# Reading a Nanobody Interface on a DUF7696 Family Protein

The target is a DUF7696 family protein from Burkholderiaceae, and the binder is a nanobody. The site poses a mixed chemical problem. Its helices offer greasy and aromatic side chains, but acids and bases sit among them. A binder must fill the greasy parts snugly while giving each charge a suitable partner. How can one small set of loops do both?

Structures and binding effects alike are computed here; nothing has been measured.

Target sequence: MLLKNNLDTRIAEVIRSRISEERAYFDTSSPQWREQCEAADAATRTERERGVLLSHITETRGHATAERISRNAEAYRKSAIFFLETVSKRPRGGLLTFSANC

Starting nanobody: QVQLVESGGGSVQAGGSLRLSCAASGSTSSIYTVGWFRQAPGKEREGVAALTTRRRRPYYADSVKGRFTVSLDNAKNTVYLQMNSLKPEDTALYYCAATQLILFGPPGPGDYSYWGQGTQVTVSA

Structure prediction before any mutation:
């Protein structure tokens, strides 16, 4: 079955929605906000795409930066999975509300 | 670079009160959540309370609900833990911690990047 693909889609939806909600409370031009966006973007990608992204970050910006982004992305995903399992909210299927723009 | 310094610990009799402070300095504008943890000798470190800094949404462990209150003074960059009706089982080393991660609910101890040194709370019968 395609349960993994559905879970990844739901994870991405809730992460994007949370970031969109929280941007109102932060300075979105700050380096710290951009780093959270970068970690959130990594978290919303498929496992293969995330691996490619992190390899690129390692080559261009170094291991320490890639490790930080990777660990933060893992934390976002784990938190989203827990949220989906316990709060059990069904995201509206609005791909048109998708935004990678932070 | 965020630095956290706890204060306010001490010894009190059961039923007493203490207020812990967690003063933050450095790049504090990026902090999303501040949490309080405690660890008693021979026990695992456990989450006590947490507060999101912008929305000020609090979270509490069941064992402290109704007795402890977490709050934030933005002007002082300081988070407080007001502890009332203290019991001997509240005896522990108390830590504050901070994270910039925008998570769903209270973060676990592994999600916090910055930790204070801890302040001792001792509650005698």
């Amino acid at each position: 079955m395609l349960l993994k693909n559905n879970l990844d889609t739901r994870i991405a939806e809730v992460i994007r929605s949370r970031i969109s909600e929280e941007r109102a409370y932060f300075d979105t031009s700050s380096p710290q906000w951009r780093e959270q966006c970068e970690a959130a973007d990594a978290a919303t990608r498929t496992e293969r795409e995330r691996g490619v992204l992190l390899s690129h970050i390692t080559e261009t910006r170094g291991h320490a930066t890639a490790e930080r982004i990777s660990r933060n992305a893992e934390a976002y995903r784990k938190s989203a999975i827990f949220f989906l399992e316990t709060v059990s909210k069904r995201p509206r299927g609005g791909l048109l509300t998708f935004s990678a723009n932070c | 670079q965020v630095q956290l310094v706890e204060s306010g610990g001490g010894s009190v009799q059961a039923g007493g009160s203490l207020r812990l402070s967690c003063a933050a300095s450095g790049s504090t504008s990026s902090i999303y959540t501040v949490g309080w943890f405690r660890q008693a000798p021979g026990k695992e470190r456990e989450g006590v309370a947490a507060l999101t800094t912008r929305r000020r949404r609090p979270y509490y462990a069941d064992s402290v609900k109704g007795r402890f209150t977490v709050s934030l003074d933005n002007a002082k960059n300081t988070v407080y833990l007001q502890m009332n009706s203290l019991k001997p089982e509240d005896t522990a080393l108390y830590y504050c911690a901070a994270t910039q991660l925008i998570l769903f609910g209270p973060p676990g101890p592994g999600d916090y990047s910055y930790w204070g040194q801890g302040t001792q709370v001792t509650v005698s019968a």

Numbering runs sequentially along each chain. In the starting model, the binder's CDR3 lays Ile102, Leu103 and Phe104 along the target's helices, while Tyr32 in CDR1 and Arg54 and Arg55 in CDR2 work around the target's Glu22, Tyr25 and Phe26. This is the first "best design so far", and each variant is compared with whichever design holds that title.

## Ser30Asp

Q: Ser30, in the binder's CDR1, is small and polar and rests against the target's Gln32. Does Ser30Asp do anything to binding at all?

A: Yes, it is predicted to weaken it, and by a lot. Asp30 still touches Gln32, and the binder's Arg55 even adds a salt bridge to Glu21, so the contacts don't account for the fall. One possible reason is the new negative charge, on a site that already carries Glu21 and Glu22. The starting design remains the best so far.

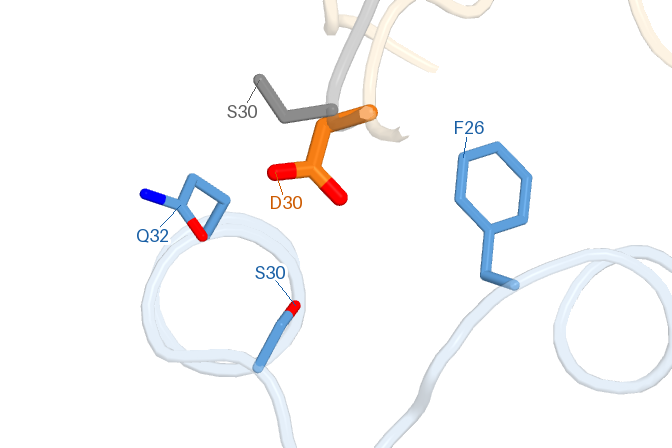
Close-up of Ser30Asp, with the old side chain in gray, the new one in orange, and the target's Phe26, Ser30 and Gln32 in blue. Each close-up shows one of several predicted models, with close polar atoms joined by dashes; some don't hold up in repeat predictions, and the text doesn't count them.

## Phe104Leu

Q: Phe104, in CDR3, lies against the target's Val14, Ile15, Arg18, Ser79, Ala80 and Phe83, and its backbone hydrogen-bonds to Ser79. Does Phe104Leu confer improved recognition of the target?

A: Yes, recognition is predicted to improve clearly. Leu104 keeps every one of those contacts, and Arg55 gains a salt bridge to Glu21. Perhaps the smaller, still greasy side chain suits this pocket better than a ring. Leu104 is carried forward.

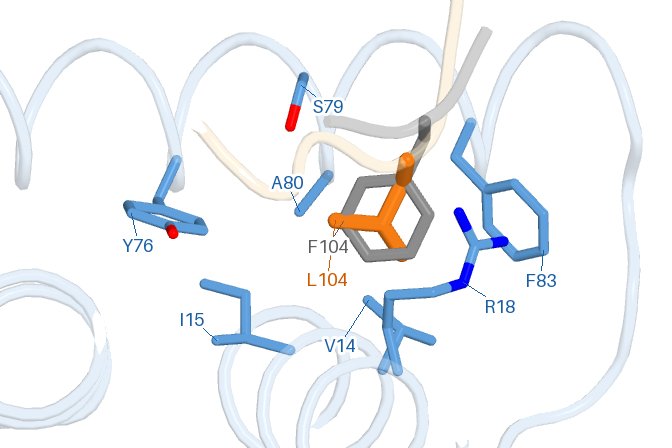
Close-up of Phe104Leu beside the target's Val14, Ile15, Arg18, Tyr76, Ser79, Ala80 and Phe83.

## Arg55Ile

Q: I am working through a panel of designs and would really appreciate your view. Arg55, in CDR2, forms salt bridges with the target's Glu21 and Glu22 and also touches Tyr25. Does Arg55Ile make the binder stick better to the target?

A: No, the prediction is much worse binding. The model finds no reliable placement for this variant, so new contacts can't be read. A likely reason is that a bulky, greasy side chain is a poor neighbor for two acids. The best design so far keeps Arg55.

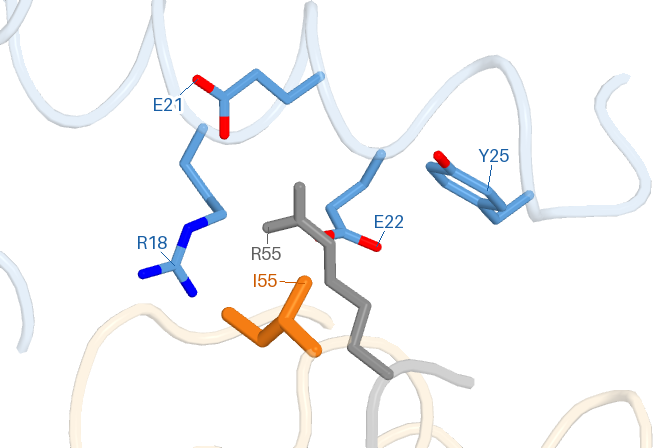
Close-up of Arg55Ile beside the target's Arg18, Glu21, Glu22 and Tyr25.

## Tyr32Lys + Leu104Ser

Q: Tyr32, in CDR1, hydrogen-bonds to the target's Glu22 and touches Phe26. Leu104 fills the pocket around Val14, Ala80 and Phe83. Describe the binding consequence of the Tyr32Lys + Leu104Ser variant.

A: Decline, by the prediction, and a steep one. Again the modelled pose is too uncertain to yield contacts. Serine is small and polar, so it probably fills a greasy pocket badly, but the two mutations come together and the blame can't be divided. Neither is kept.

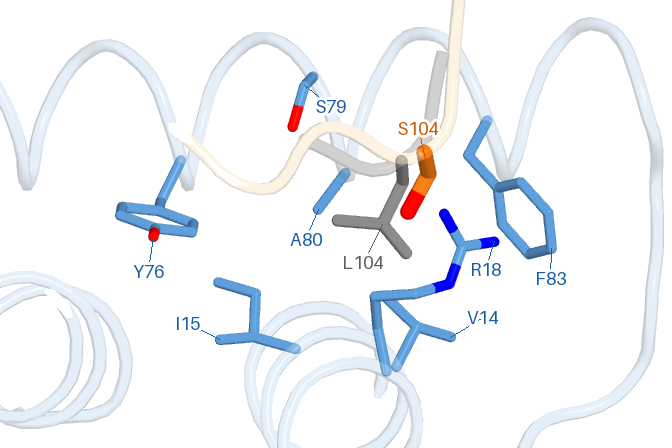
Close-up of Leu104Ser, laid onto the earlier design's pose, beside the target's Val14, Ile15, Arg18, Tyr76, Ser79, Ala80 and Phe83.

## Leu101Tyr

Q: Leu101, in CDR3, touches the target's Asn72. Does Leu101Tyr do anything to binding at all?

A: Yes, it is expected to weaken it severely. Tyr101 does gain contacts: a hydrogen bond to Arg71, and touches on Arg71, Asn72 and Ala75. Nearby, though, the binder's Ile102 loses Ile19 and Trp33 while finding Phe26, and Ser30 leaves Gln32. The larger side chain may disturb its neighbors. Leu101 stays in the best design so far.

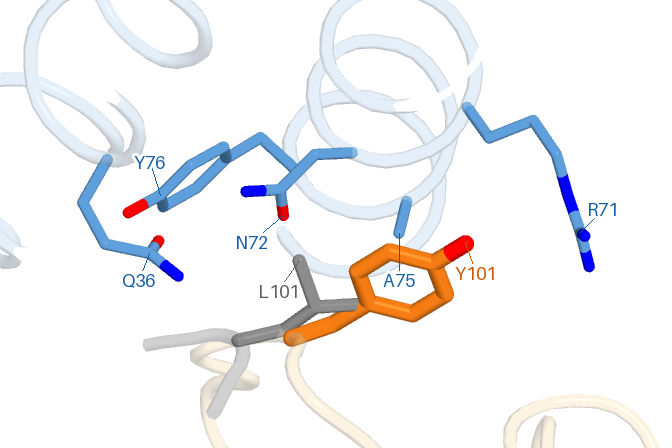
Close-up of Leu101Tyr beside the target's Gln36, Arg71, Asn72, Ala75 and Tyr76.

## Ile102Tyr + Pro106Val

Q: Ile102, in CDR3, nestles among the target's Ile19, Glu22, Trp33, Gln36 and Tyr76, with a backbone hydrogen bond to Tyr76. Pro106, further along the loop, only grazes Phe82. Does Ile102Tyr + Pro106Val confer improved recognition of the target?

A: No, recognition is predicted to worsen greatly. No trustworthy pose emerges to show what replaces the old contacts. Tyrosine may be too large for the space isoleucine occupies, though Pro106Val could share the cost. Both mutations are dropped.

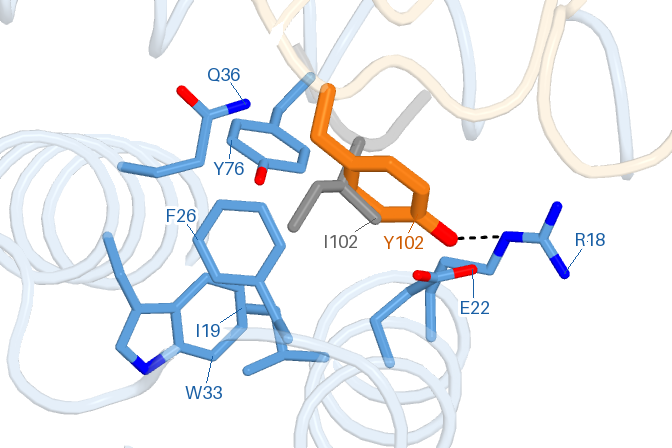
Close-up of Ile102Tyr beside the target's Arg18, Ile19, Glu22, Phe26, Trp33, Gln36 and Tyr76.

## Gln100Asn + Leu104Phe

Q: Gln100, in CDR3, makes only glancing contact with the target's Gln32 and Gln36. Leu104 sits in its greasy pocket, and this variant puts the original ring back there. Does Gln100Asn + Leu104Phe make the binder stick better to the target?

A: No, it is predicted to make binding much worse. Asn100 gains a backbone hydrogen bond to Gln36, and Phe104 touches everything Leu104 did. Elsewhere, Ile102 swaps Trp33 for Phe26. The result agrees with the earlier preference for leucine at 104, but the pair doesn't isolate it. The best design so far is unchanged.

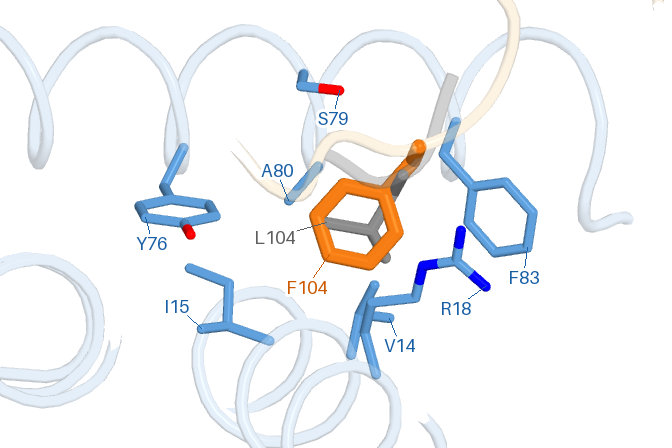
Close-up of Leu104Phe beside the target's Val14, Ile15, Arg18, Tyr76, Ser79, Ala80 and Phe83.

## Pro58Ala + Ser113Asp

Q: Pro58, in CDR2, and Ser113, at the end of CDR3, have no steady contact with the target. Describe the binding consequence of the Pro58Ala + Ser113Asp variant.

A: Decline, and the predicted loss is large. Ala58 forms a backbone hydrogen bond with the target's Ser99, and Asp113 a salt bridge with Arg71, but the whole pose shifts. The binder's Leu103 loses Ala75 and Ser79, and Ile102 loses Ile19. The new polar contacts probably don't repay that lost greasy contact. Neither mutation is kept.

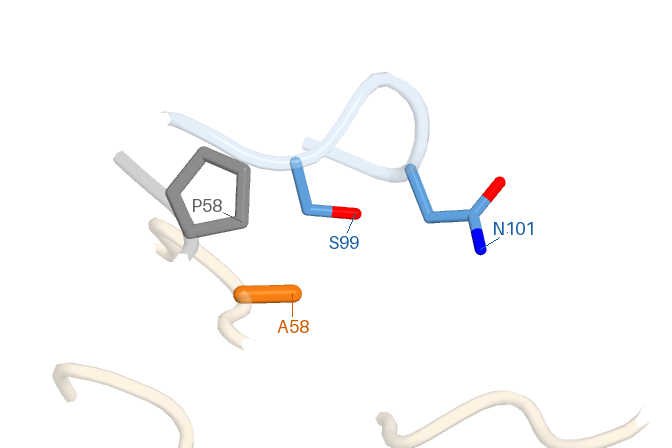
Close-up of Pro58Ala beside the target's Ser99 and Asn101.

## Tyr32Thr + Ile102Val

Q: Tyr32 bonds to the target's Glu22 and covers Phe26, while Ile102 fills the space between Ile19, Trp33 and Tyr76. Does Tyr32Thr + Ile102Val do anything to binding at all?

A: Yes, a strong weakening is predicted. The variant has no dependable modelled pose, so its contacts stay unknown. Both replacements are smaller, and threonine also lacks the aromatic ring, so the interface is probably underfilled. Tyr32 and Ile102 both remain.

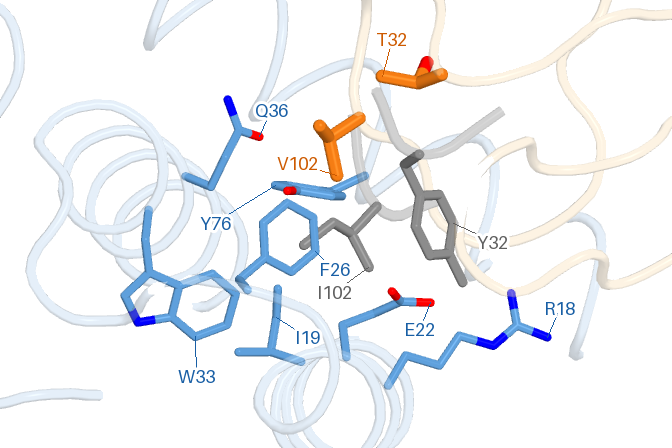
Close-up of Tyr32Thr and Ile102Val beside the target's Arg18, Ile19, Glu22, Phe26, Trp33, Gln36 and Tyr76.

## Ser30Gly + Asp111Glu

Q: Ser30 rests on the target's Gln32, and Asp111, in CDR3, just grazes Ala75. Does Ser30Gly + Asp111Glu confer improved recognition of the target?

A: No, recognition is predicted to worsen by a wide margin. Gly30 now only skims Gln32, while Glu111 touches Ala75 more firmly and Ile102 gains Phe26. These small changes don't explain so large a drop. The best design so far stands.

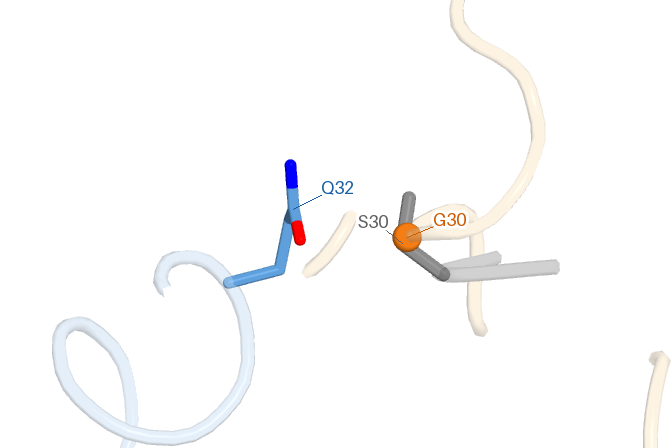
Close-up of Ser30Gly beside the target's Gln32.

## Pro106Ile

Q: Pro106 grazes the target's Phe82. Isoleucine is greasy too, and might be thought to reach further. Does Pro106Ile make the binder stick better to the target?

A: No, much poorer binding is predicted. Ile106 touches Phe82 no better than proline did. Meanwhile the binder's Tyr32 lets go of Glu22, and Thr52 in CDR2 takes it up with a hydrogen bond. The contacts give no clear cause for the loss. Pro106 is retained.

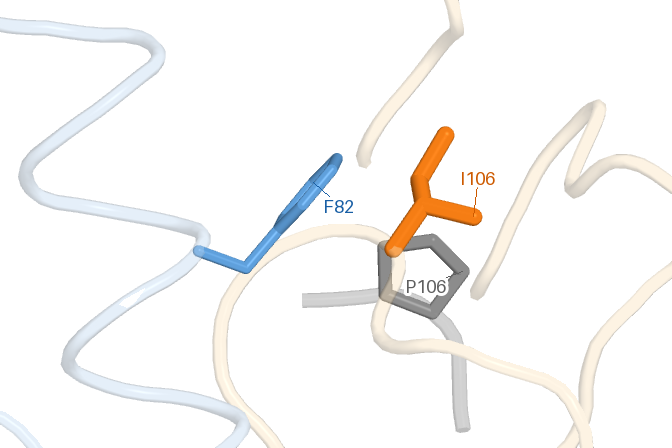
Close-up of Pro106Ile beside the target's Phe82.

## Leu101His

Q: Leu101 still touches the target's Asn72. Describe the binding consequence of the Leu101His variant.

A: Decline, predicted to be large. The model offers no settled pose to compare. Histidine is more polar than leucine, which may suit this spot less well. Leu101 stays.

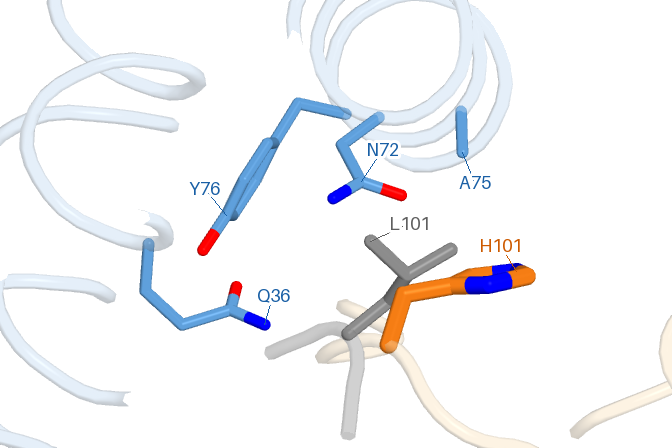
Close-up of Leu101His beside the target's Gln36, Asn72, Ala75 and Tyr76.

## Gln100Asn + Pro107Ala

Q: Gln100 skims the target's Gln32 and Gln36, and Pro107, in CDR3, has no steady contact. Does Gln100Asn + Pro107Ala do anything to binding at all?

A: Yes, it is predicted to strengthen it clearly. Asn100 gains a backbone hydrogen bond to Gln36, and Ala107 touches Ser79. Thr52 takes over Glu22 from Tyr32, which moves onto Gln32. The added contacts plausibly help, but credit can't be split between the mutations. Both join Leu104 in the best design so far.

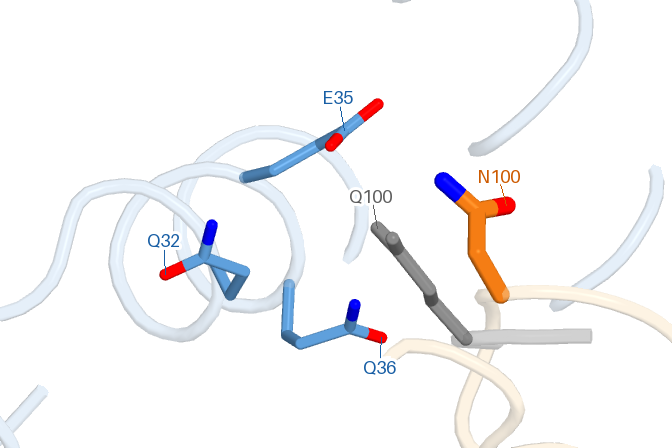
Close-up of Gln100Asn beside the target's Gln32, Glu35 and Gln36.

## Leu104Phe + Gly105Phe

Q: Leu104 touches the target's Val14, Arg18, Ser79 and Ala80, with a backbone hydrogen bond to Ser79. Gly105, beside it, merely grazes Ser79 and Phe82. Does Leu104Phe + Gly105Phe confer improved recognition of the target?

A: No, recognition is predicted to worsen sharply. The pose shifts, leaving Phe104 on Ser79 alone, while Phe105 reaches Phe83 and bonds to Ser79 through its backbone. Thr52 loses Glu22, and Arg54 loses its bond to Tyr25. Two bulky rings side by side are probably too much for this space. Leu104 and Gly105 stay.

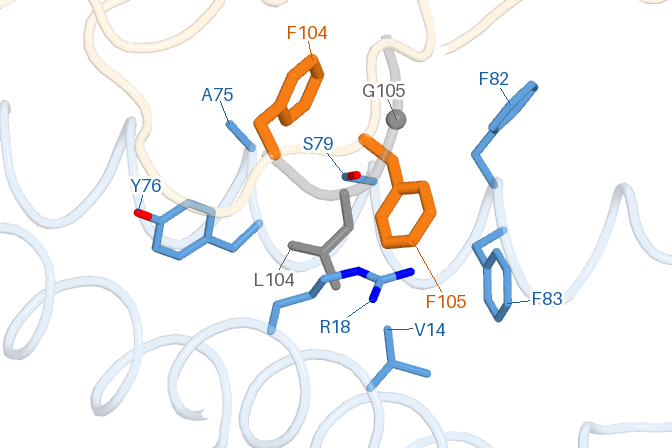
Close-up of Leu104Phe and Gly105Phe beside the target's Val14, Arg18, Ala75, Tyr76, Ser79, Phe82 and Phe83.

## Arg55Gly + Gly108Asp

Q: Arg55 has a salt bridge to the target's Glu21 and touches Glu22 and Tyr25. Gly108, in CDR3, has no steady contact. Does Arg55Gly + Gly108Asp make the binder stick better to the target?

A: Yes, a clear improvement is predicted. Gly55 makes a backbone hydrogen bond to Glu22, the binder's Arg57 picks up the salt bridge to Glu21, and Asp108 forms one with Lys78. Matching Lys78 with an opposite charge is a likely benefit, though the pair leaves each share unknown. Both mutations are carried forward.

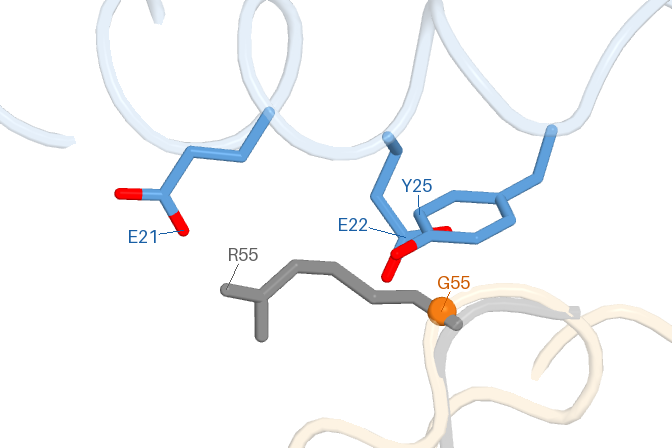
Close-up of Arg55Gly beside the target's Glu21, Glu22 and Tyr25.

## Arg54Gly + Asp108Gln

Q: Arg54, in CDR2, uses its side chain to hydrogen-bond to the backbone of the target's Tyr25, and touches Phe26. Asp108 holds Lys78 by a salt bridge. Describe the binding consequence of the Arg54Gly + Asp108Gln variant.

A: Decline, again a large one by prediction. Gly54 only skims Glu22, Tyr25 and Phe26, and Gln108 has no steady contact. Glycine has no side chain to make the old bond, and glutamine has no charge for Lys78; either loss could matter. Neither mutation is kept.

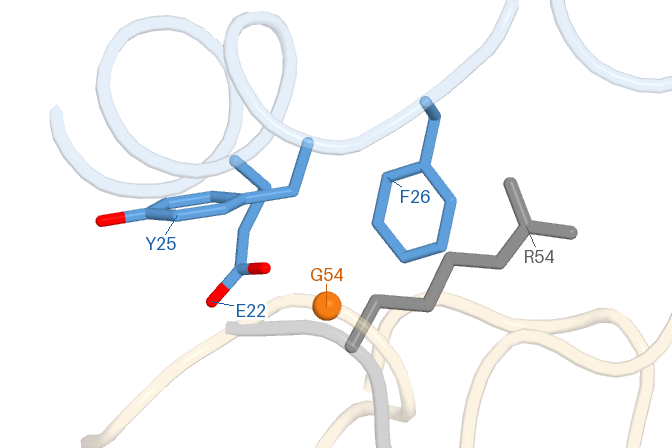
Close-up of Arg54Gly beside the target's Glu22, Tyr25 and Phe26.

## The Final Design

The best design overall carries Phe104Leu, Gln100Asn, Pro107Ala, Arg55Gly and Gly108Asp. It is predicted to bind far better than the starting nanobody, through a confidently modelled interface.

Final nanobody: QVQLVESGGGSVQAGGSLRLSCAASGSTSSIYTVGWFRQAPGKEREGVAALTTRGRRPYYADSVKGRFTVSLDNAKNTVYLQMNSLKPEDTALYYCAATNLILLGPADPGDYSYWGQGTQVTVSA

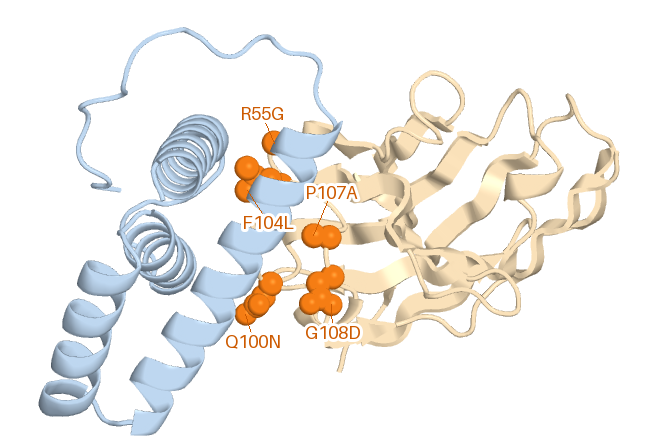
The whole final complex, with the target in pale blue, the binder in pale orange, and the side chains that differ from the start as orange spheres.

## What This Target Wants from a Binder

The predictions favor a greasy CDR3 core of medium-sized side chains. Leucine at 104 has the firmest support: it beats phenylalanine directly, and both later variants that restore the ring do poorly, as does the one with serine. Leucine at 101 outdoes tyrosine and histidine. Isoleucine at 102 looks well sized, since larger and smaller replacements both fail, though always alongside another mutation.

Around that core, charges want partners. Arg54 on Tyr25's backbone, Arg57 on Glu21 and Asp108 on Lys78 all appear in the final model, while Thr52 hydrogen-bonds to Glu22. At 55, isoleucine is disfavored but glycine is accepted alongside Asp108, so arginine isn't essential there.

What should a designer avoid? The predictions speak against an acid at 30, isoleucine at 106, and paired rings at 104 and 105. They also advise caution at Tyr32, whose replacements fail only in pairs. And a new contact is no guarantee: several variants gain hydrogen bonds or salt bridges and are still predicted to bind far worse.